The surface covered by the binder is a patch of strands and adjoining cysteine-bearing loops on an LSD1 subclass zinc finger protein from Microbacteriaceae. The binder is an antibody Fv. All structures and binding outcomes here come from computational prediction, not measurement.

Target sequence: MTLFDGNALAGDLADVLGPDATSARLRCAGCGSLGVLGRARTYRTAMGSVARCVDCDSVLVTVVTDGARRWVAMPGVRAALL

Starting Fv: VH: QVQLVQSGAEVKKPGSSVKVSCKASGGTFRNNLISWVRQAPGQGLEWMGWINLKNGITNYAQKFQGRVIITADESSNTAYMELNSLKSEDTAVYYCAKLAYSTSPSDIGGSGYPLEIWGQGTMVTVSS VL: DIVLTQTPLSLPVSLGDQASISCRSSQSLDNFFGISSLHWYLQKPGQSPKLLIYKASNRASGVPDRFSGSGSGTDFTLKISRVEAEDLGVYFCSQTDYSHIFTFGAGTKLELK

Predicted starting complex, target first:
Amino acid sequence: MTLFDGNALAGDLADVLGPDATSARLRCAGCGSLGVLGRARTYRTAMGSVARCVDCDSVLVTVVTDGARRWVAMPGVRAALL
Amino acid sequence: QVQLVQSGAEVKKPGSSVKVSCKASGGTFRNNLISWVRQAPGQGLEWMGWINLKNGITNYAQKFQGRVIITADESSNTAYMELNSLKSEDTAVYYCAKLAYSTSPSDIGGSGYPLEIWGQGTMVTVSS
Amino acid sequence: DIVLTQTPLSLPVSLGDQASISCRSSQSLDNFFGISSLHWYLQKPGQSPKLLIYKASNRASGVPDRFSGSGSGTDFTLKISRVEAEDLGVYFCSQTDYSHIFTFGAGTKLELK
Repeated sequence: MTLFDGNALAGDLADVLGPDATSARLRCAGCGSLGVLGRARTYRTAMGSVARCVDCDSVLVTVVTDGARRWVAMPGVRAALL
Repeated sequence: QVQLVQSGAEVKKPGSSVKVSCKASGGTFRNNLISWVRQAPGQGLEWMGWINLKNGITNYAQKFQGRVIITADESSNTAYMELNSLKSEDTAVYYCAKLAYSTSPSDIGGSGYPLEIWGQGTMVTVSS
Repeated sequence: DIVLTQTPLSLPVSLGDQASISCRSSQSLDNFFGISSLHWYLQKPGQSPKLLIYKASNRASGVPDRFSGSGSGTDFTLKISRVEAEDLGVYFCSQTDYSHIFTFGAGTKLELK
């Protein structure tokens, strides 16, 4: 498992959040912090990628691919400012 | 290793307030939250709220909304829990606690980490 | 609000017995990936709670392998394969969500017969 910042998700999220996805500001549902996706703690694993809040480590965004499709979940995002 | 050290026991009269401190020391924190949990004698555990030490945002349990004030001093890495309008049923041990730290692959599936690091507890007695 | 119901509330045992404690949730505790945010603590007299099991089945650091957790959804179990004297105390189940709000079961007191 390798640690990146949220810029590692730029390609995966362009279709969902637009071409500047990693500049999106996300309101963390866990602790209320407002942060830039590009700065989130991001991990790549065998299942996919996860971006976590830098303040409370809650999962903000998860991207999983099964080869044919990309699944994007944003379980820790209360709101996004695009 | 991270440790949480709380202020000493207090005896209070009904109607007064108490303020308990919790100083975090040792190591680096991935999570900036300090939670407060209380336990009346012979009873179970009751979550009261948390504070984000970095930005001061709080979240209170509905039962304590309006009576609890949780604050922080980031420079001393200390959280405070103040409980107002004390009643005899507020007699309890008050704990501060922090979430577990994990980097395992099982964490990709979400948040929901337990409270792993607990302070030693502060007995607050409210005598009528 | 999520309610956790522990059974039994008191569990008398002899040393060496197998013990089993149930925790039932009023709502499913599983997330999108099927991971349950249900945790178990042991509190010995005069001590702070100590984490035993996190996310249903993962043992915390330093916890002996005689402790095991299982379950998903709304039904969870903590088992002790051979009770030792150091295992006596009160066991709590607990759950949390993405907002880091915690609820606790009422506790199960593991005590000698």

Numbering runs sequentially along each chain. Binder residues are labelled heavy-chain or light-chain, and all others belong to the target. Each design is built on the baseline, the best sequence so far, which is initially the starting Fv.

Carrying isoleucine in place of heavy-chain Asn31, threonine in place of heavy-chain Ile57 and tyrosine in place of heavy-chain Ser102, the binder is predicted to attach less firmly. Neither this design nor the baseline has a reliable placement on the target, so contacts cannot explain the decline.

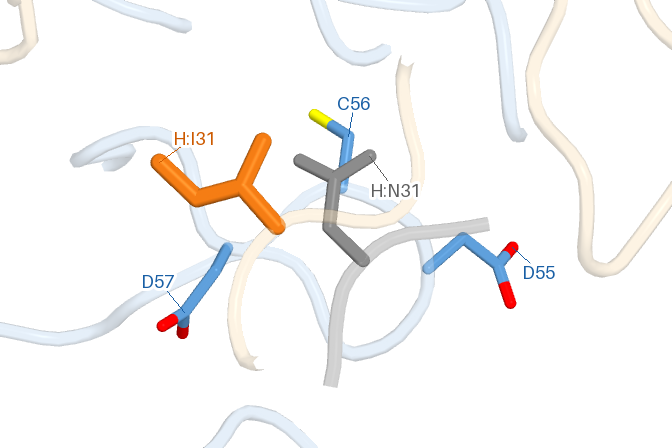
Isoleucine in place of heavy-chain Asn31 near Asp55, Cys56 and Asp57, with the old side chain gray, the new one orange and the target blue. Dashes in these pictures mark polar contacts in a single prediction; the text counts only contacts that most of the models share.

The mutant with tyrosine in place of each of heavy-chain Asn32, heavy-chain Asp107 and light-chain Ser99 is expected to bind less avidly than the baseline. These added aromatic rings leave its position on the target unresolved.

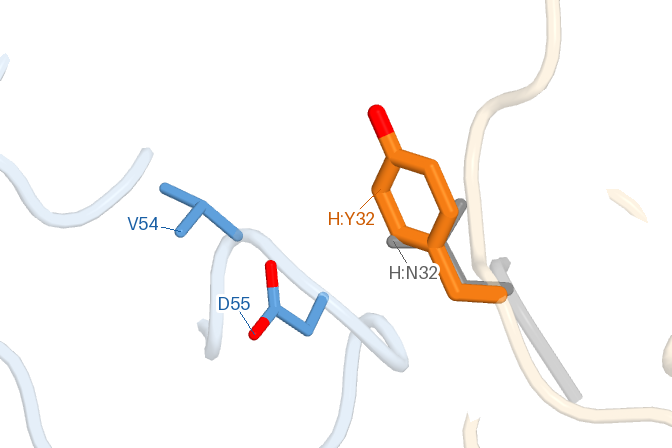
Tyrosine in place of heavy-chain Asn32, with Val54 and Asp55.

The next design has serine in place of heavy-chain Asn31, tyrosine in place of heavy-chain Asn32, valine in place of heavy-chain Ile57 and asparagine in place of light-chain His100. Benchmarked against the baseline, it ranks lower for predicted binding, again without dependable contacts to interpret.

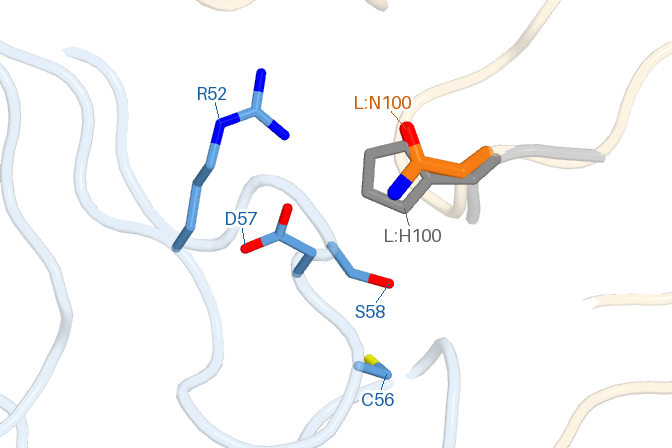
Asparagine in place of light-chain His100, with Arg52, Cys56, Asp57 and Ser58, and the old binder overlaid on the new pose.

Tyrosine in place of heavy-chain Gly110 leaves predicted binding essentially unmoved. The new ring in CDR-H3 only grazes Arg52 and Val59, and the change is not kept.

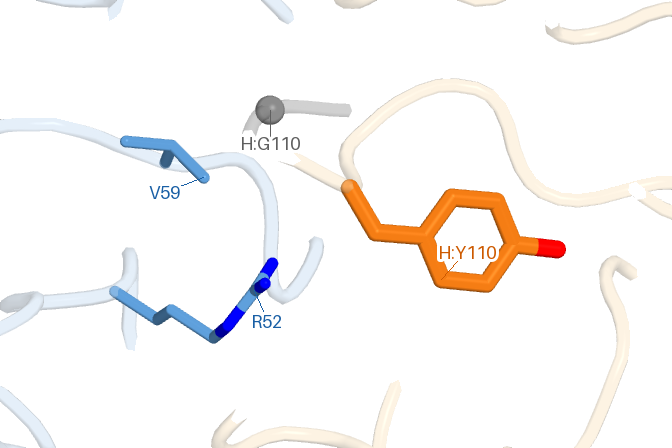
Tyrosine in place of heavy-chain Gly110, with Arg52 and Val59.

With phenylalanine in place of both heavy-chain Asn55 and heavy-chain Tyr113, and methionine in place of light-chain Phe33, the binder is predicted to hold less firmly. Its placement is too uncertain to suggest a cause, and the starting Fv remains the baseline.

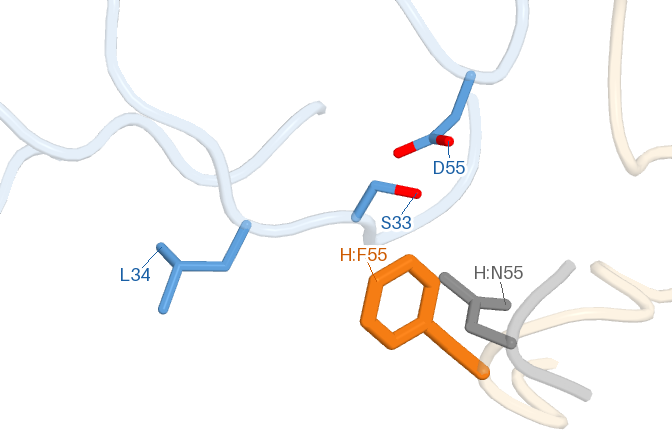
Phenylalanine in place of heavy-chain Asn55, with Ser33, Leu34 and Asp55.

A mutant combining serine in place of heavy-chain Asn31, tyrosine in place of heavy-chain Ser104, and asparagine in place of both heavy-chain Tyr113 and light-chain His100 is expected to bind far more avidly. It becomes the baseline and has a defined interface. Heavy-chain Asn113 hydrogen-bonds to Asp57, while light-chain Asn100 lies against Gly30 and hydrogen-bonds to its backbone and to Ser58. Heavy-chain Ser31 brushes Asp55 and Cys56, and heavy-chain Tyr104 brushes Arg52.

Short amides plausibly suit these polar loops, but no change can be credited alone. Heavy-chain Ser31 and light-chain Asn100 also appeared in the third design, so that pair does not guarantee a gain.

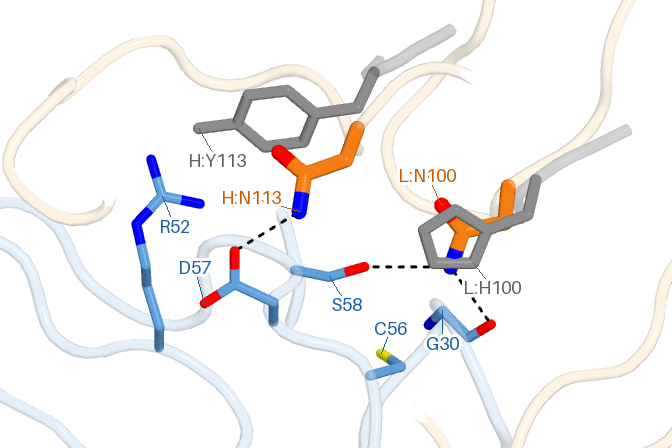
Asparagine in place of light-chain His100 and heavy-chain Tyr113, with Gly30, Asp57 and Ser58.

The variant with histidine in place of heavy-chain Arg30, threonine in place of heavy-chain Ser31 and tyrosine in place of light-chain Phe33 ranks about level with the baseline for predicted binding. Heavy-chain position 30 still makes no lasting contact, while heavy-chain Thr31 settles against Cys56. The light-chain ring keeps Thr62 and Val64, exchanging its packing on Met47 for a hydrogen bond to Thr62. These exchanges may cancel, and none is retained.

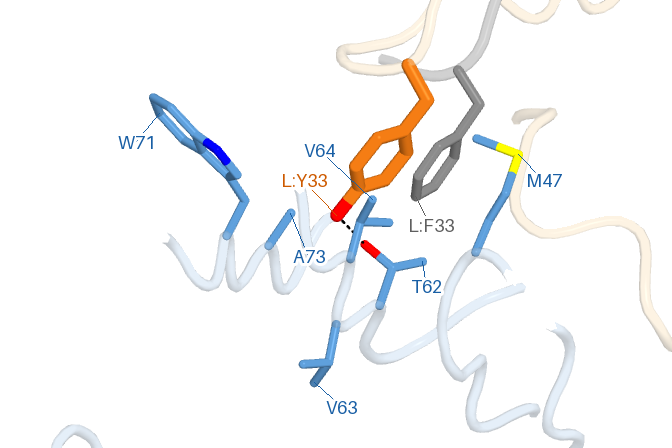
Tyrosine in place of light-chain Phe33, with Met47, Thr62 and Val64.

Threonine in place of heavy-chain Leu33 pushes predicted binding neither up nor down. Leucine rests on Cys31 and Cys56, which the shorter threonine hardly reaches, and heavy-chain Lys54 loses its salt bridge to Asp55. New packing by heavy-chain Tyr101 on Arg41 and light-chain Phe33 on Val50 may compensate. Leucine stays.

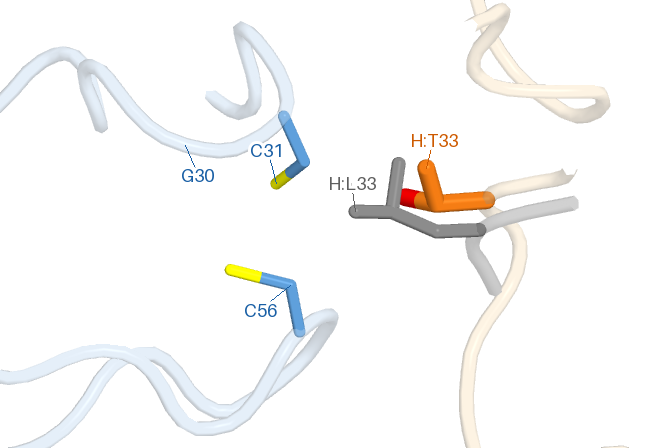
Threonine in place of heavy-chain Leu33, with Gly30, Cys31 and Cys56.

Carrying tyrosine in place of heavy-chain Ser31, histidine in place of heavy-chain Asn32, valine in place of heavy-chain Ile108 and methionine in place of light-chain Tyr98, the binder is predicted to attach less firmly. Heavy-chain Tyr31 adds hydrogen bonds to Arg41 and Asp57, heavy-chain Val108 sits closer against the strands, and light-chain Met98 preserves the tyrosine's contacts. However, heavy-chain His32 keeps only its backbone bond to Asp55, and packing is lost elsewhere on Cys56, Asp57 and Val64. The cause is not isolated, but added contacts evidently need not improve a design.

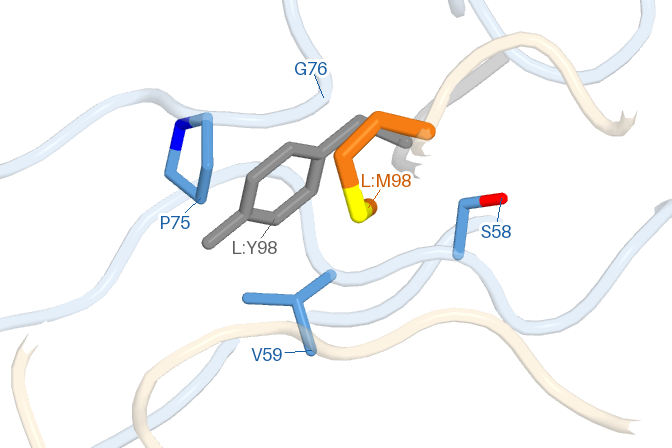
Methionine in place of light-chain Tyr98, with Val59, Pro75 and Gly76.

The mutant with only arginine in place of light-chain Tyr98 is expected to bind less avidly than the baseline. Arginine keeps the backbone bond to Gly30, meets Ala29 and hydrogen-bonds to the Pro75 backbone, but gives up the ring's packing on Val59 and Pro75. Nearby, light-chain Phe32 leaves Val64 and light-chain Phe33 leaves Met47. A charged side chain probably covers this nonpolar patch poorly.

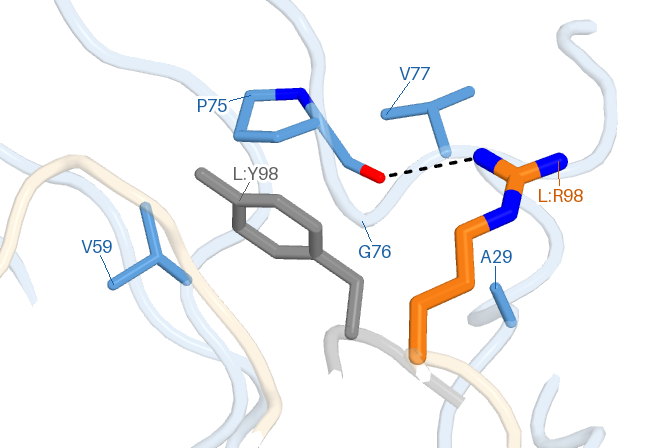
Arginine in place of light-chain Tyr98, with Ala29, Val59 and Pro75.

Another design has lysine in place of heavy-chain Arg30, valine in place of heavy-chain Ser106, isoleucine in place of heavy-chain Asn113 and threonine in place of light-chain Lys55. It ranks about equally for predicted binding and is set aside. Heavy-chain Lys30 makes only glancing contacts, and heavy-chain Val106 has no steady partner. Heavy-chain Ile113 packs on Asp57 instead of hydrogen-bonding, while light-chain Thr55 removes a positive charge near Arg52. Relief of repulsion may offset the lost bond.

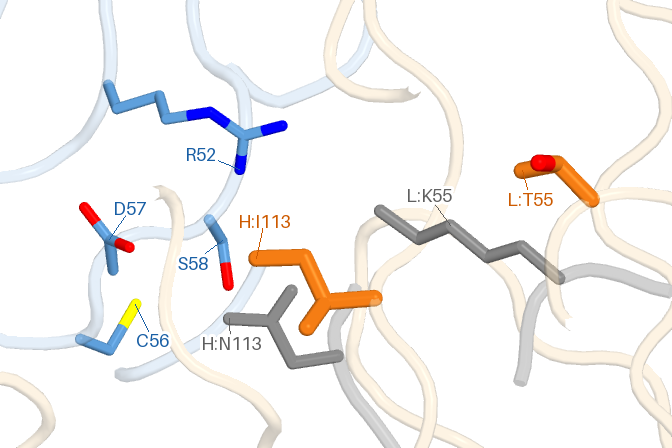
Isoleucine in place of heavy-chain Asn113 and threonine in place of light-chain Lys55, with Arg52 and Asp57.

Together, valine in place of heavy-chain Asn32, aspartate in place of heavy-chain Thr103 and asparagine in place of light-chain Phe32 push predicted binding upward, and all enter the baseline. Heavy-chain Asp103, at a previously unengaged position, forms a salt bridge with Arg41 and backbone hydrogen bonds to Arg41 and Tyr43. Heavy-chain Val32 keeps the backbone bond to Asp55, with packing replacing the side-chain bond. Light-chain Asn32 gives up packing on Val64 and just skims Thr62 and Ala73. The charge pair is an attractive explanation, although it is not tested alone.

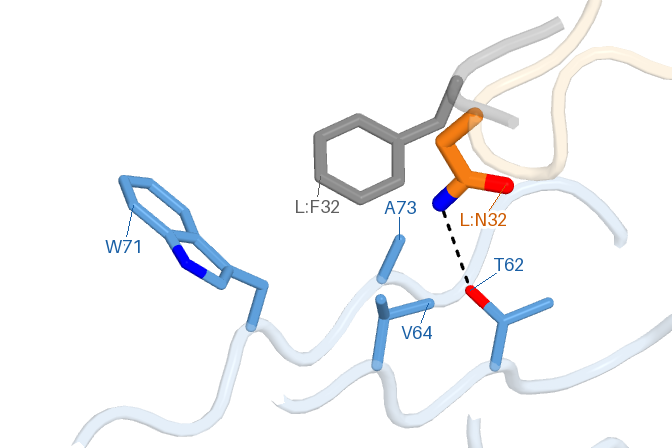
Asparagine in place of light-chain Phe32, with Thr62, Val64 and Ala73.

Carrying aspartate in place of light-chain Asn31, the binder is predicted to attach more firmly, and this change joins the baseline. Neither side chain contacts the target steadily. Heavy-chain Asn113 gains a bond to the Asp57 backbone and heavy-chain Leu99 leaves Cys56, but these shifts do not clearly explain the gain.

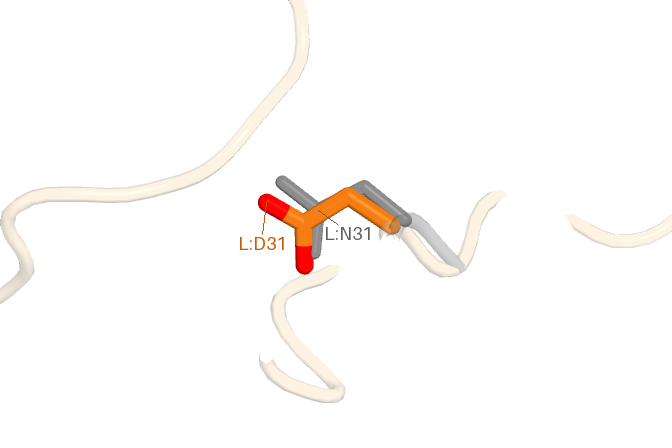
Aspartate in place of light-chain Asn31, with no target residue close enough to draw.

The mutant with tyrosine in place of heavy-chain Asp107 is expected to bind much as the baseline does. Either residue only skirts Arg52, which may be why charge matters little here. Aspartate is retained.

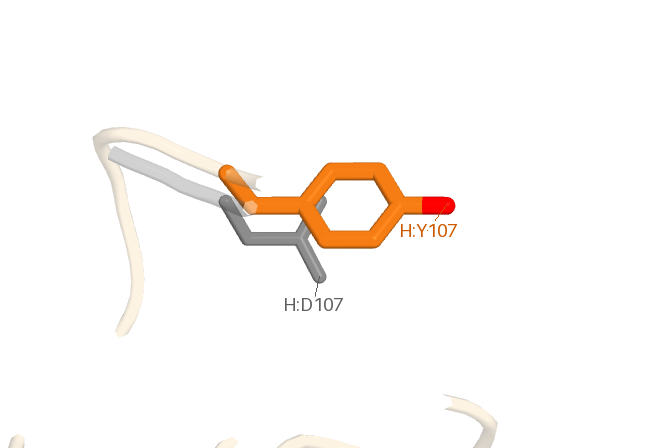
Tyrosine in place of heavy-chain Asp107, with no target residue close enough to draw.

The variant restoring asparagine in place of heavy-chain Ser31 ranks about equally for predicted binding. Asparagine packs on Cys56 and hydrogen-bonds to its backbone, where serine makes only light contact, while heavy-chain Asn113 loses its bond to the Asp57 backbone. Serine stays, though it appears dispensable in this background.

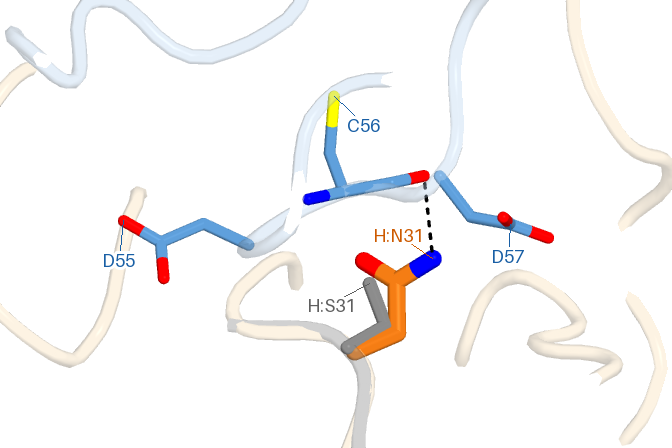
Asparagine in place of heavy-chain Ser31, with Asp55, Cys56 and Asp57.

Methionine in place of heavy-chain Ile108, tyrosine in place of heavy-chain Asn113 and leucine in place of light-chain Asn32 jointly push predicted binding downward. Heavy-chain Met108 adds packing on Thr45 but loses the backbone bond to Arg52. Heavy-chain Tyr113 trades hydrogen bonds to Asp57 for packing and a bond to Arg52, and light-chain Leu32 presses on Thr62, Val64 and Trp71. Meanwhile, heavy-chain Tyr101 loses its packing on Arg41 and its hold on Val54, suggesting that the added bulk displaces CDR-H3.

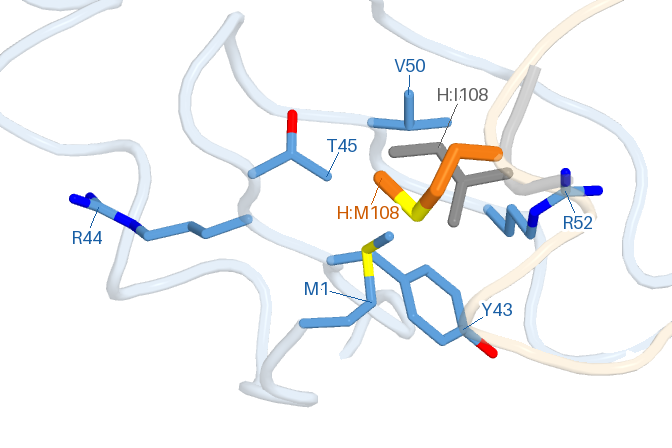
Methionine in place of heavy-chain Ile108, with Met1, Tyr43, Thr45, Val50 and Arg52.

The best design overall is the one that introduces light-chain Asp31. It also carries heavy-chain Ser31, Val32, Asp103, Tyr104 and Asn113, and light-chain Asn32 and Asn100. Its interface is confidently modelled, and its predicted binding far exceeds that of the start.

Final Fv: VH: QVQLVQSGAEVKKPGSSVKVSCKASGGTFRSVLISWVRQAPGQGLEWMGWINLKNGITNYAQKFQGRVIITADESSNTAYMELNSLKSEDTAVYYCAKLAYSDYPSDIGGSGNPLEIWGQGTMVTVSS VL: DIVLTQTPLSLPVSLGDQASISCRSSQSLDDNFGISSLHWYLQKPGQSPKLLIYKASNRASGVPDRFSGSGSGTDFTLKISRVEAEDLGVYFCSQTDYSNIFTFGAGTKLELK

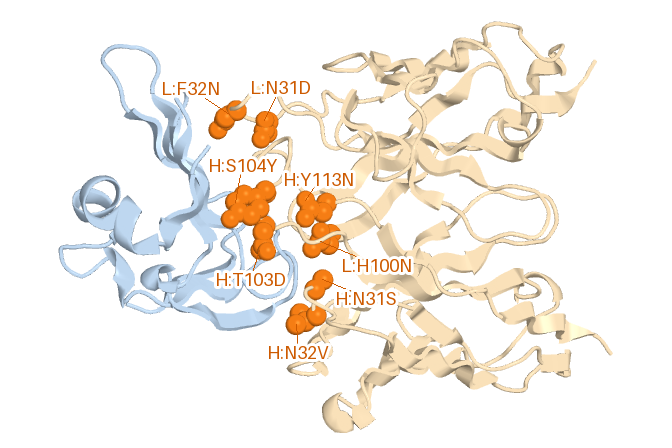
The final complex, with the target pale blue, the binder pale orange and side chains that differ from the start as orange spheres.

The predictions favor short polar side chains facing the target's loops: asparagine at heavy-chain 113 for Asp57, and at light-chain 100 for Gly30 and Ser58. They also favor an acid at heavy-chain 103, opposite Arg41. These preferences come from grouped changes, whereas the benefit of light-chain Asp31 is isolated but unexplained.

Hydrophobic and aromatic side chains carry much of the remaining interface. Heavy-chain Tyr101 spans Arg41, Val54 and Asp57, heavy-chain Trp50 covers Gly30 and Cys31, and heavy-chain Ile108 meets Met1, Tyr43 and Val50. Light-chain Phe33 lies across Met47, Val50 and Val64, and light-chain Tyr98 covers Val59 and Pro75.

The predictions argue against arginine at light-chain 98 and, less certainly, against adding bulk at heavy-chain 113 and light-chain 32 alongside methionine at heavy-chain 108. Extra contacts at the margins offer little computed benefit, especially when established ones are lost in exchange.